Target, a DUF2283 domain-containing protein: MEISYDKDADALYIEFRKGTFARNKKLDDHTIFDLDSDGNLLGIELLNVSRRIPRDSISKVSVRNISLVTEN

Starting antibody Fv: VH: QVQLQESGPGLVAPSQSLSITCTVSGFSLTYYHVNWVRQPPGKGLEWLGMITNNGNAHYNSALKSRLSISKDNSKSQVFLKMNSLHTDDTARYYCARGRYMPRAYWGQGTTLTVSS VL: DIVLTQSPASLSASVGETVTITCRASGNIDDFLAWYQQKQGKSPQLLVYYGSNLADGVPSRFSGSGSGTQYSLKINSLQPDDFGSYYCQHGYEVPFTFGGGTKLEIK

Predicted structure:
Amino acid sequence: MEISYDKDADALYIEFRKGTFARNKKLDDHTIFDLDSDGNLLGIELLNVSRRIPRDSISKVSVRNISLVTEN
Amino acid sequence: QVQLQESGPGLVAPSQSLSITCTVSGFSLTYYHVNWVRQPPGKGLEWLGMITNNGNAHYNSALKSRLSISKDNSKSQVFLKMNSLHTDDTARYYCARGRYMPRAYWGQGTTLTVSS
Amino acid sequence: DIVLTQSPASLSASVGETVTITCRASGNIDDFLAWYQQKQGKSPQLLVYYGSNLADGVPSRFSGSGSGTQYSLKINSLQPDDFGSYYCQHGYEVPFTFGGGTKLEIK
């Protein structure tokens, strides 16, 4: 999973997986889902991020309750 | 500041190949898609293809066998290649930034003339 | 592939008139439709995105409407600067096809 922020476009992209883009799904004017041909979510683009998310929250990321490998 | 600029050979003979470069600034190619669009003289806009942020290329169905789109993220460059040129390929060629919409950022375009 | 049928192909109107250009899609495009203005010798310029949203700097006399497969661009109180060509394009799924264009001539 990759998270990127484009300061000039004020856009945040969350890429969940690599795949072949097939179509868009708009949640609202500032939130767009990337889908493959089977409807699997490839990523999310968030627009107008600095006006909707505090600046400090954009500059840091925390990941919690995630296990990359689970054995026994 | 978002900018796109096309550069190409200008004049090419029939049956040869075309290579046009789109140089971008103000955004990362790892984040946005880039579209290629052409316009023959006096005619409408024709979508040629797109390269996605992760490097997947999509093409106009009628031109797919002759088109190749690639990019170099570190150089901020996108490449359009077209083989087996015809005089009908004479057009102004644009690159435009567009992820989902809108294609609000266009280059000025570069003219290709295919003539002997 | 989704085909966009744009009408009319050409249109003449006087300054101050109101005109409407239509774009019909061969399948649902879920408001992923844009309208562009292109003046002679220039790159296309975005007017409307997502069917009805006005791009920054576009005069309020332009408006987009529609949903599903039927979309329209309306220009109120035509000005001399509105002369040119207009294109619709969808961004729902690849390939992102254009409409055939509408040439607007001011009488």
């Amino acid at each position: 999973m990759e998270i990127s922020y484009d300061k000039d476009a004020d856009a945040l992209y969350i890429e969940f997986r690599k795949g072949t883009f097939a179509r868009n799904k708009k949640l609202d004017d500032h939130t767009i889902f990337d889908l493959d041909s089977d409807g699997n979510l490839l990523g999310i683009e968030l627009l107008n991020v600095s006006r909707r998310i505090p600046r400090d929250s954009i500059s840091k990321v925390s990941v919690r309750n995630i296990s990359l490998v689970t054995e026994n | 500041q978002v900018q796109l600029q096309e550069s190409g050979p200008g004049l090419v003979a029939p049956s040869q190949s075309l290579s046009i470069t789109c140089t971008v600034s103000g955004f990362s190619l790892t984040y946005y898609h880039v579209n290629w669009v052409r316009q023959p003289p006096g005619k409408g806009l024709e979508w040629l293809g797109m390269i996605t942020n992760n490097g997947n290329a999509h093409y106009n169905s009628a031109l797919k066998s002759r088109l190749s789109i690639s990019k170099d993220n570190s150089k901020s460059q996108v490449f359009l290649k077209m083989n087996s040129l015809h005089t009908d390929d004479t057009a102004r060629y644009y690159c435009a930034r567009g992820r989902y919409m809108p294609r609000a950022y266009w280059g000025q375009g570069t003219t290709l003339t295919v003539s002997s | 592939d989704i085909v966009l049928t744009q009408s009319p192909a050409s249109l003449s109107a006087s300054v101050g008139e109101t005109v409407t250009i239509t774009c019909r899609a061969s399948g649902n495009i879920d408001d992923f439709l844009a309208w562009y203005q292109q003046k002679q010798g220039k790159s296309p310029q975005l007017l409307v995105y997502y069917g009805s949203n006005l791009a920054d700097g576009v005069p309020s006399r332009f408006s987009g409407s529609g949903s599903g497969t039927q979309y329209s661009l309306k220009i109120n109180s035509l000005q001399p600067d509105d002369f040119g060509s207009y294109y619709c394009q969808h961004g729902y799924e690849v390939p992102f096809t254009f409409g055939g264009g509408t040439k607007l001539e001011i009488k």

The site spans strands of the target, including Ser4 to Asp6, Ala11 to Tyr13, Ala22 to Lys26 and Glu45 to Leu47, and loop residues such as Ala9, Thr20 and Phe21. Numbering is sequential along each chain, and residues without a VH or VL label are the target's. Every structure and binding effect here comes from computation, not experiment. The baseline is the best design so far, initially the starting Fv, which has no reliable pose.

The predicted effect of VH Y31F + VH F27V + VH T52N on binding is neutral. The pose stays uncertain, so no contacts can be interpreted, and the baseline stands.

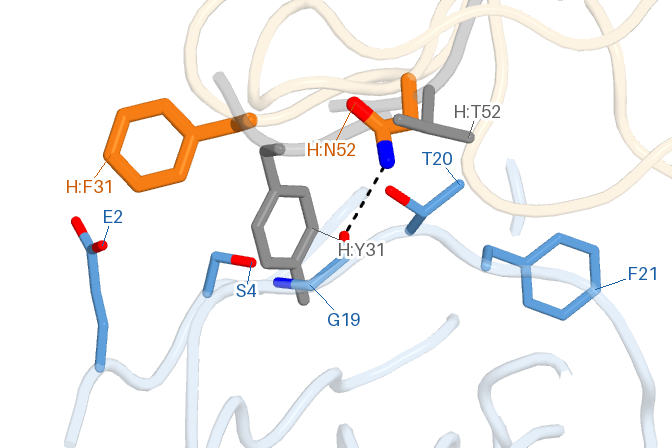
VH Y31F and VH T52N near Glu2, Ser4 and Gly19 to Phe21, with the old binder overlaid on the new pose (old side chains gray, new orange, target blue). In every panel, a dashed line is a polar contact in that particular model; the text goes by what most predictions agree on, which may be fewer bonds.

The VH N53W + VH H58V + VH R99Y mutant is predicted to bind worse. Polar side chains give way to more hydrophobic ones, but no dependable pose explains the loss.

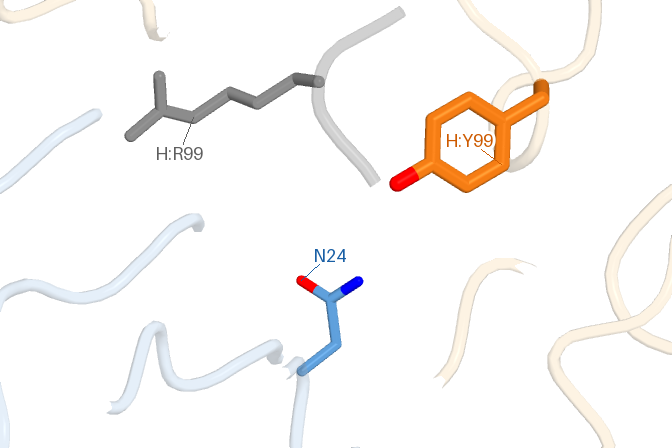
VH R99Y near Asn24, with the old binder overlaid on the new pose.

VH G26P + VH T52I + VH R99F on the target: a predicted impairment. This mutant also removes the charge at VH 99, though its placement is too uncertain to assign a cause.

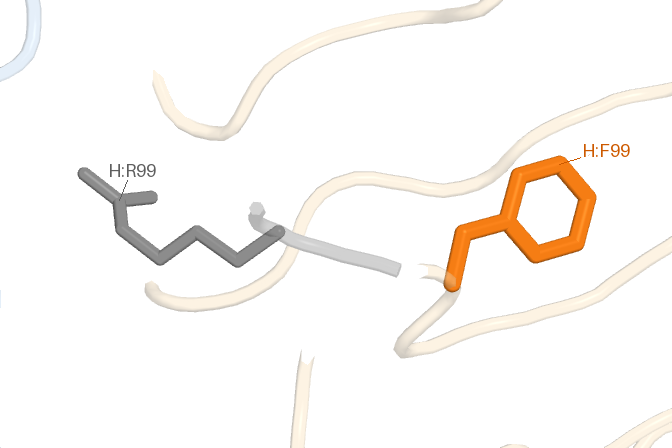
VH R99F, with the old binder overlaid on the new pose and no target residue close enough to draw.

In this binder, VH Y100F + VL G91T + VL F96Y greatly boosts predicted binding. A defined pose appears. VH Phe100, in CDR-H3, rests against Ala9, Ala11, Glu45 and Leu47, a largely nonpolar patch that plausibly suits a ring without a hydroxyl. In CDR-L3, VL Thr91 hydrogen-bonds to Asn24 through its backbone, while VL Tyr96 only grazes Phe21 and Asn24. The three swaps share the credit and enter the baseline.

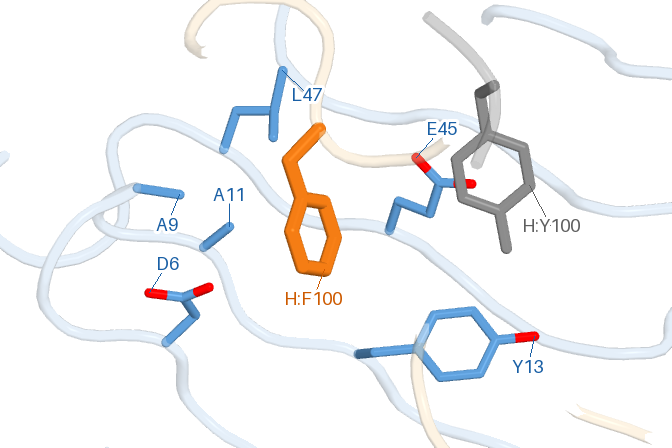
VH Y100F beside Ala9, Ala11, Glu45 and Leu47.

The computed effect of VH R99K + VL Y50A is neutral. VH Lys99 keeps the arginine's contact with Tyr13 and salt bridge to Asp34, but lets go of Glu45. VL Ala50 gives up the ring's contacts with Lys26, Asp29 and Ile32, and VL Asn53 loses its hydrogen bond to Asp29. These lost contacts seem dispensable, but the baseline is unchanged.

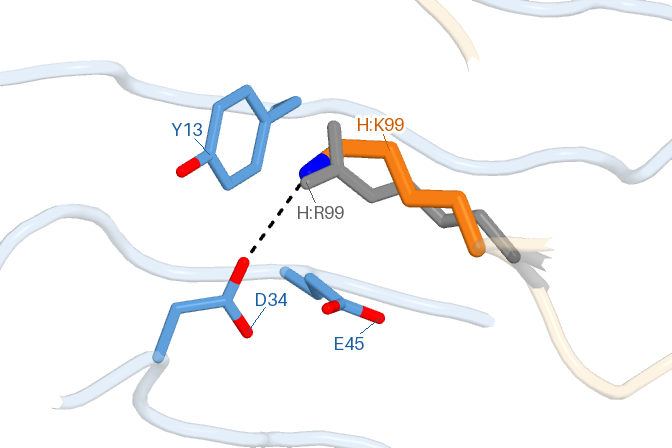
VH R99K with Tyr13, Asp34 and Glu45.

The VH Y31F + VL F32I mutant is predicted to bind better. In CDR-H1, VH Phe31 trades the tyrosine's hydrogen bond to Glu2 for a place along Ser4, Tyr5, Asp6 and Tyr13; losing the hydroxyl may free the ring to settle there. The smaller VL Ile32 keeps Asn24 and Lys26 but releases Lys25 and Ile32, and nearby VL Asp30 gains a hydrogen bond to the Lys26 backbone. Both swaps carry forward.

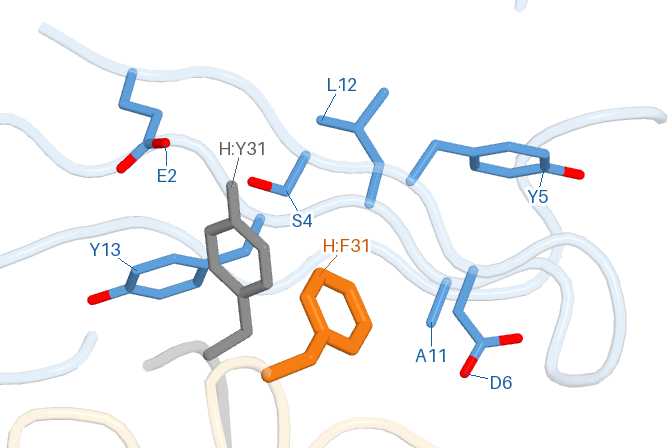
VH Y31F beside Glu2, Ser4 to Asp6 and Tyr13.

VH N53D + VH N56T + VL D31G on the target: a predicted impairment. VH Asp53 puts a negative charge near Glu15, which the asparagine only brushed, and VH Asn54 loses its hydrogen bond to that glutamate. Repulsion is a plausible cause, since VH Thr56 still meets Thr20 and VL 31 remains marginal.

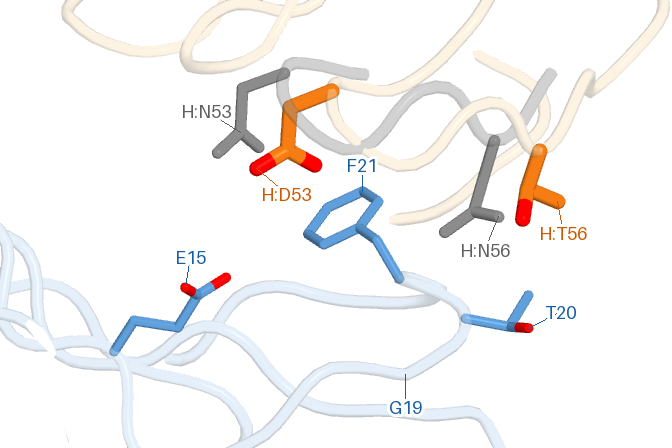
VH N56T and VH N53D near Glu15 and Thr20.

In this binder, VH P102Y + VL D31E reduces predicted binding. VH Tyr102 reaches further than proline, contacting Leu47 and hydrogen-bonding to the Ala9 backbone. VL Glu31 forms a salt bridge with Lys26 but approaches the like-charged Asp29. That repulsion, or the loss of proline's rigidity in CDR-H3, may outweigh the new contacts.

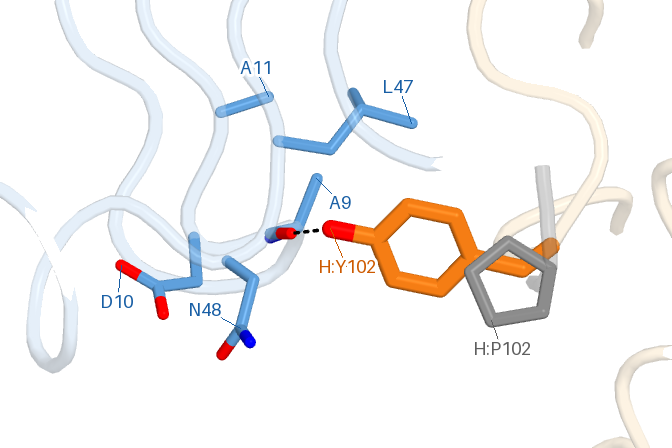
VH P102Y with Ala9 and Leu47.

The predicted effect of VH H33F + VH N56D + VL T91I is an improvement. VH Phe33 meets Phe21, an aromatic pairing where histidine had no lasting contact. VH Asp56 adds a hydrogen bond to Thr20, and VL Ile91 preserves the backbone bond to Asn24. VH Arg103 now engages the Ala9 backbone and Leu47, while VH Arg99 releases Glu45. All three swaps join the baseline, their separate contributions unresolved.

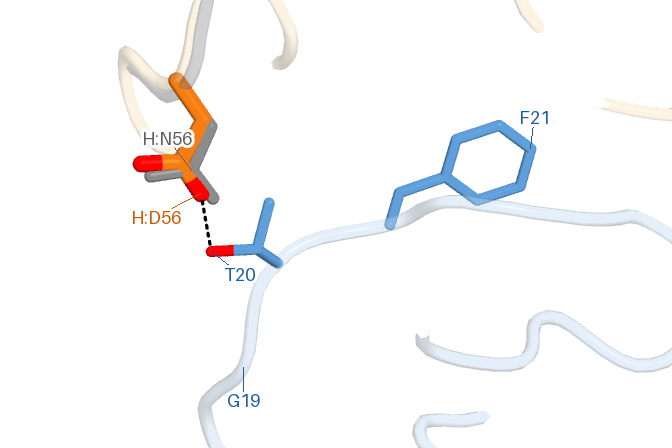
VH N56D beside Gly19, Thr20 and Phe21.

The VL D31L + VL Y50K + VL N53G mutant is expected to bind far worse. VL Leu31 stays peripheral, VL Gly53 cannot keep the hydrogen bond to Asp29, and VL Lys50 sets a positive charge against Lys26. Since the Asp29 contacts were lost harmlessly with VL Y50A, that charge, or the loosening of VH Arg103 from Ala9, is a likelier cause.

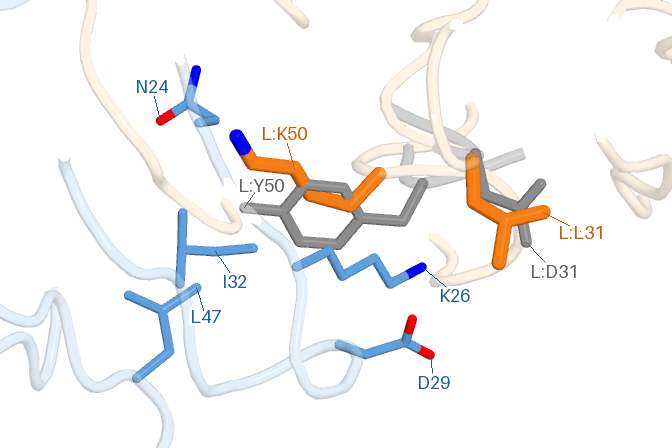
VL Y50K and VL D31L near Lys26, Asp29 and Ile32.

VH R99Y + VL E93A + VL V94F on the target: a large predicted impairment. The pose becomes unreliable. Tyrosine cannot reproduce the VH Arg99 salt bridge to Asp34, and alanine shortens the side chain that lay against Arg23. A phenylalanine may also be too bulky where VL Val94 fitted against Phe21 and Ala22.

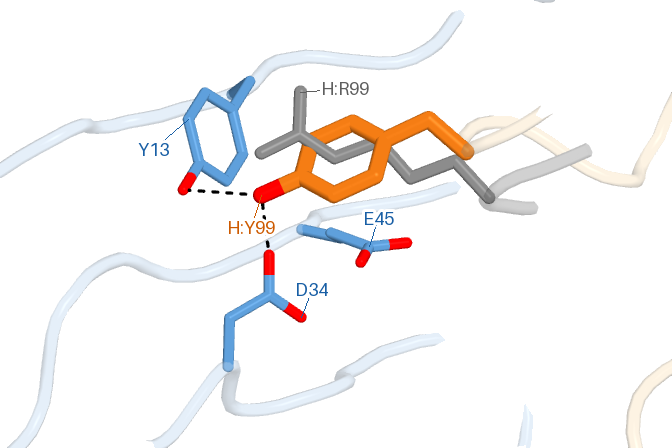
VH R99Y with Tyr13, Asp34 and Glu45.

In this binder, VH Y32N + VL D31L + VL I32F sharply reduces predicted binding. VH Asn32 keeps a hydrogen bond to Asp6 but lacks the ring that leaned on it. VL Leu31 touches Lys26 and VL Phe32 regains Lys25 and Ile32, yet VL Asp30 and VH Arg103 lose their bonds to the target backbone. Extra bulk in CDR-L1 may shift the whole fit.

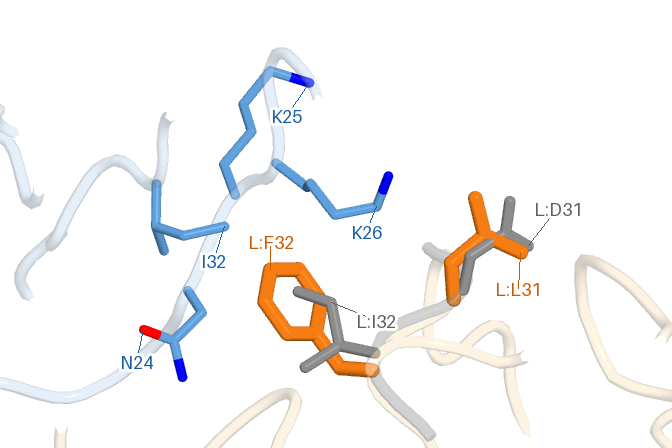
VL I32F and VL D31L near Asn24 to Lys26 and Ile32.

The computed effect of VH R99S + VH R103K + VL Y50F is a large reduction. VH Ser99 loses Tyr13 and Asp34, and VH Lys103 loses Ala9 and Leu47. VL Phe50 keeps the tyrosine's contacts, so the missing CDR-H3 arginines are the likelier explanation.

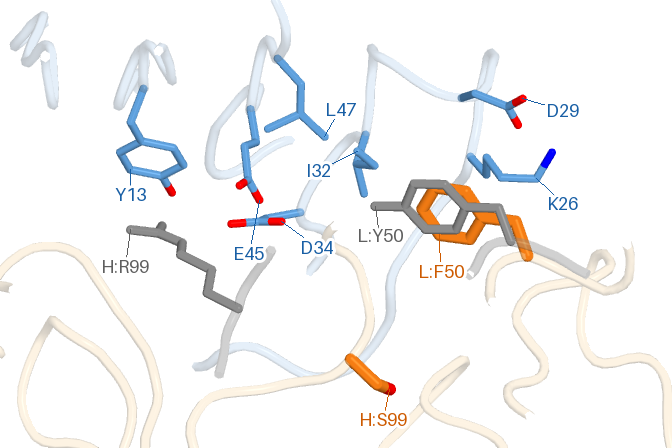
VL Y50F and VH R99S with Tyr13, Lys26, Asp29, Ile32 and Asp34.

The VH T52A + VH F100Y + VH M101E mutant is predicted to bind far worse. VH Tyr100 retains Glu45 but leaves Ala11 and Leu47, and VH Arg103 loses its hold on Ala9 and Leu47. VH Ala52 drops a faint contact with Phe21. VH Glu101, like methionine, makes no stable contact, although it adds an acid to a loop facing acidic residues.

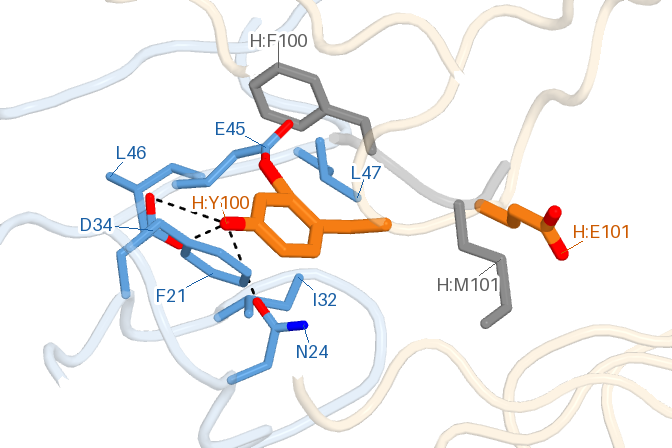
VH F100Y and VH M101E near Asp34, Glu45 and Leu47.

VH F31Q + VH F33S + VH F100H on the target: a predicted impairment. VH Gln31 only skims Glu2 and Ser4, and VH Ser33 abandons Phe21. VH His100 hydrogen-bonds to Glu45 and reaches Asp6 and Tyr13, but loses Leu47. The new polar bonds apparently do not repay the lost hydrophobic contact.

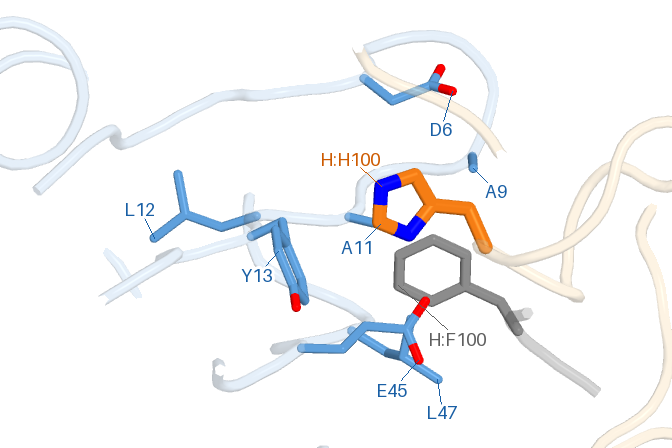
VH F100H with Asp6, Ala11, Tyr13, Glu45 and Leu47.

In this binder, VL D30E + VL E93I + VL V94I leaves predicted binding about the same. VL Glu30 keeps the Lys25 salt bridge, though not the bond to the Lys26 backbone. VL Ile93 still lies against Arg23, suggesting that charge is optional there, and VL Ile94 preserves valine's contacts with Phe21 and Ala22. The baseline stands.

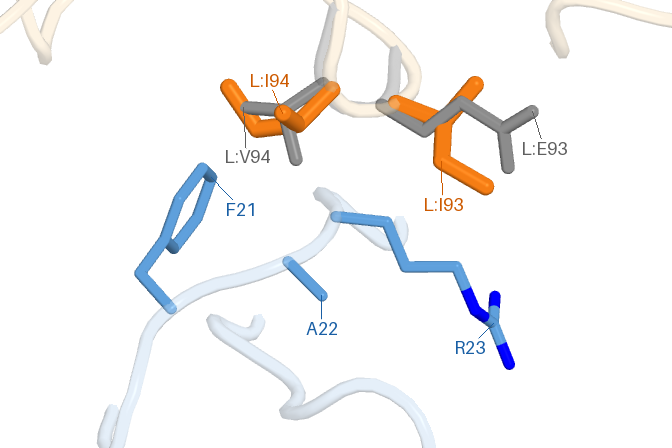
VL V94I and VL E93I beside Phe21, Ala22 and Arg23.

The best design carries VH Y31F + VH H33F + VH N56D + VH Y100F and VL F32I + VL G91I + VL F96Y. It has a confidently modelled interface and is predicted to bind far better than the start.

Final Fv: VH: QVQLQESGPGLVAPSQSLSITCTVSGFSLTFYFVNWVRQPPGKGLEWLGMITNNGDAHYNSALKSRLSISKDNSKSQVFLKMNSLHTDDTARYYCARGRFMPRAYWGQGTTLTVSS VL: DIVLTQSPASLSASVGETVTITCRASGNIDDILAWYQQKQGKSPQLLVYYGSNLADGVPSRFSGSGSGTQYSLKINSLQPDDFGSYYCQHIYEVPYTFGGGTKLEIK

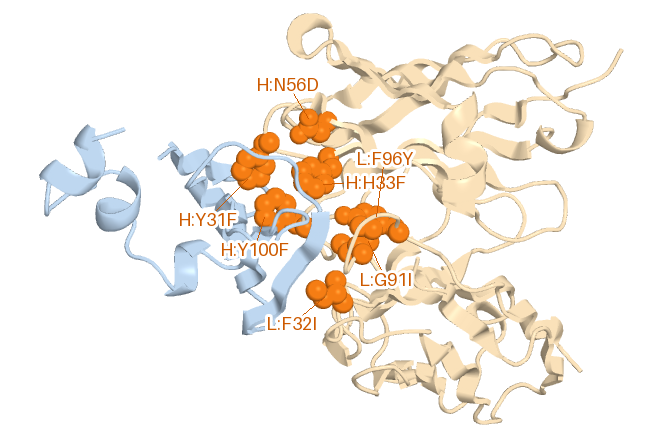
The final complex, with the target pale blue, the binder pale orange and side chains that differ from the start as orange spheres.

The predictions favor nonpolar rings at three places, although no swap is tested alone: VH 31 along Ser4 to Asp6, VH 33 against Phe21, and VH 100 over Ala11 and Leu47. They favor a long, positive side chain at VH 99 for Asp34, arginine at VH 103 for Ala9 and Leu47, and tyrosine at VH 32 for Asp6. VH Asp56 supplies a hydrogen bond to Thr20.

On VL, they favor an acid at 30 facing Lys25, aliphatic side chains of modest size at 32 and 94, and a CDR-L3 backbone that hydrogen-bonds to Ala22 and Asn24. They disfavor mutants with uncharged residues at VH 99, polar replacements for the VH phenylalanines, or like charges beside Glu15, Lys26 or Asp29.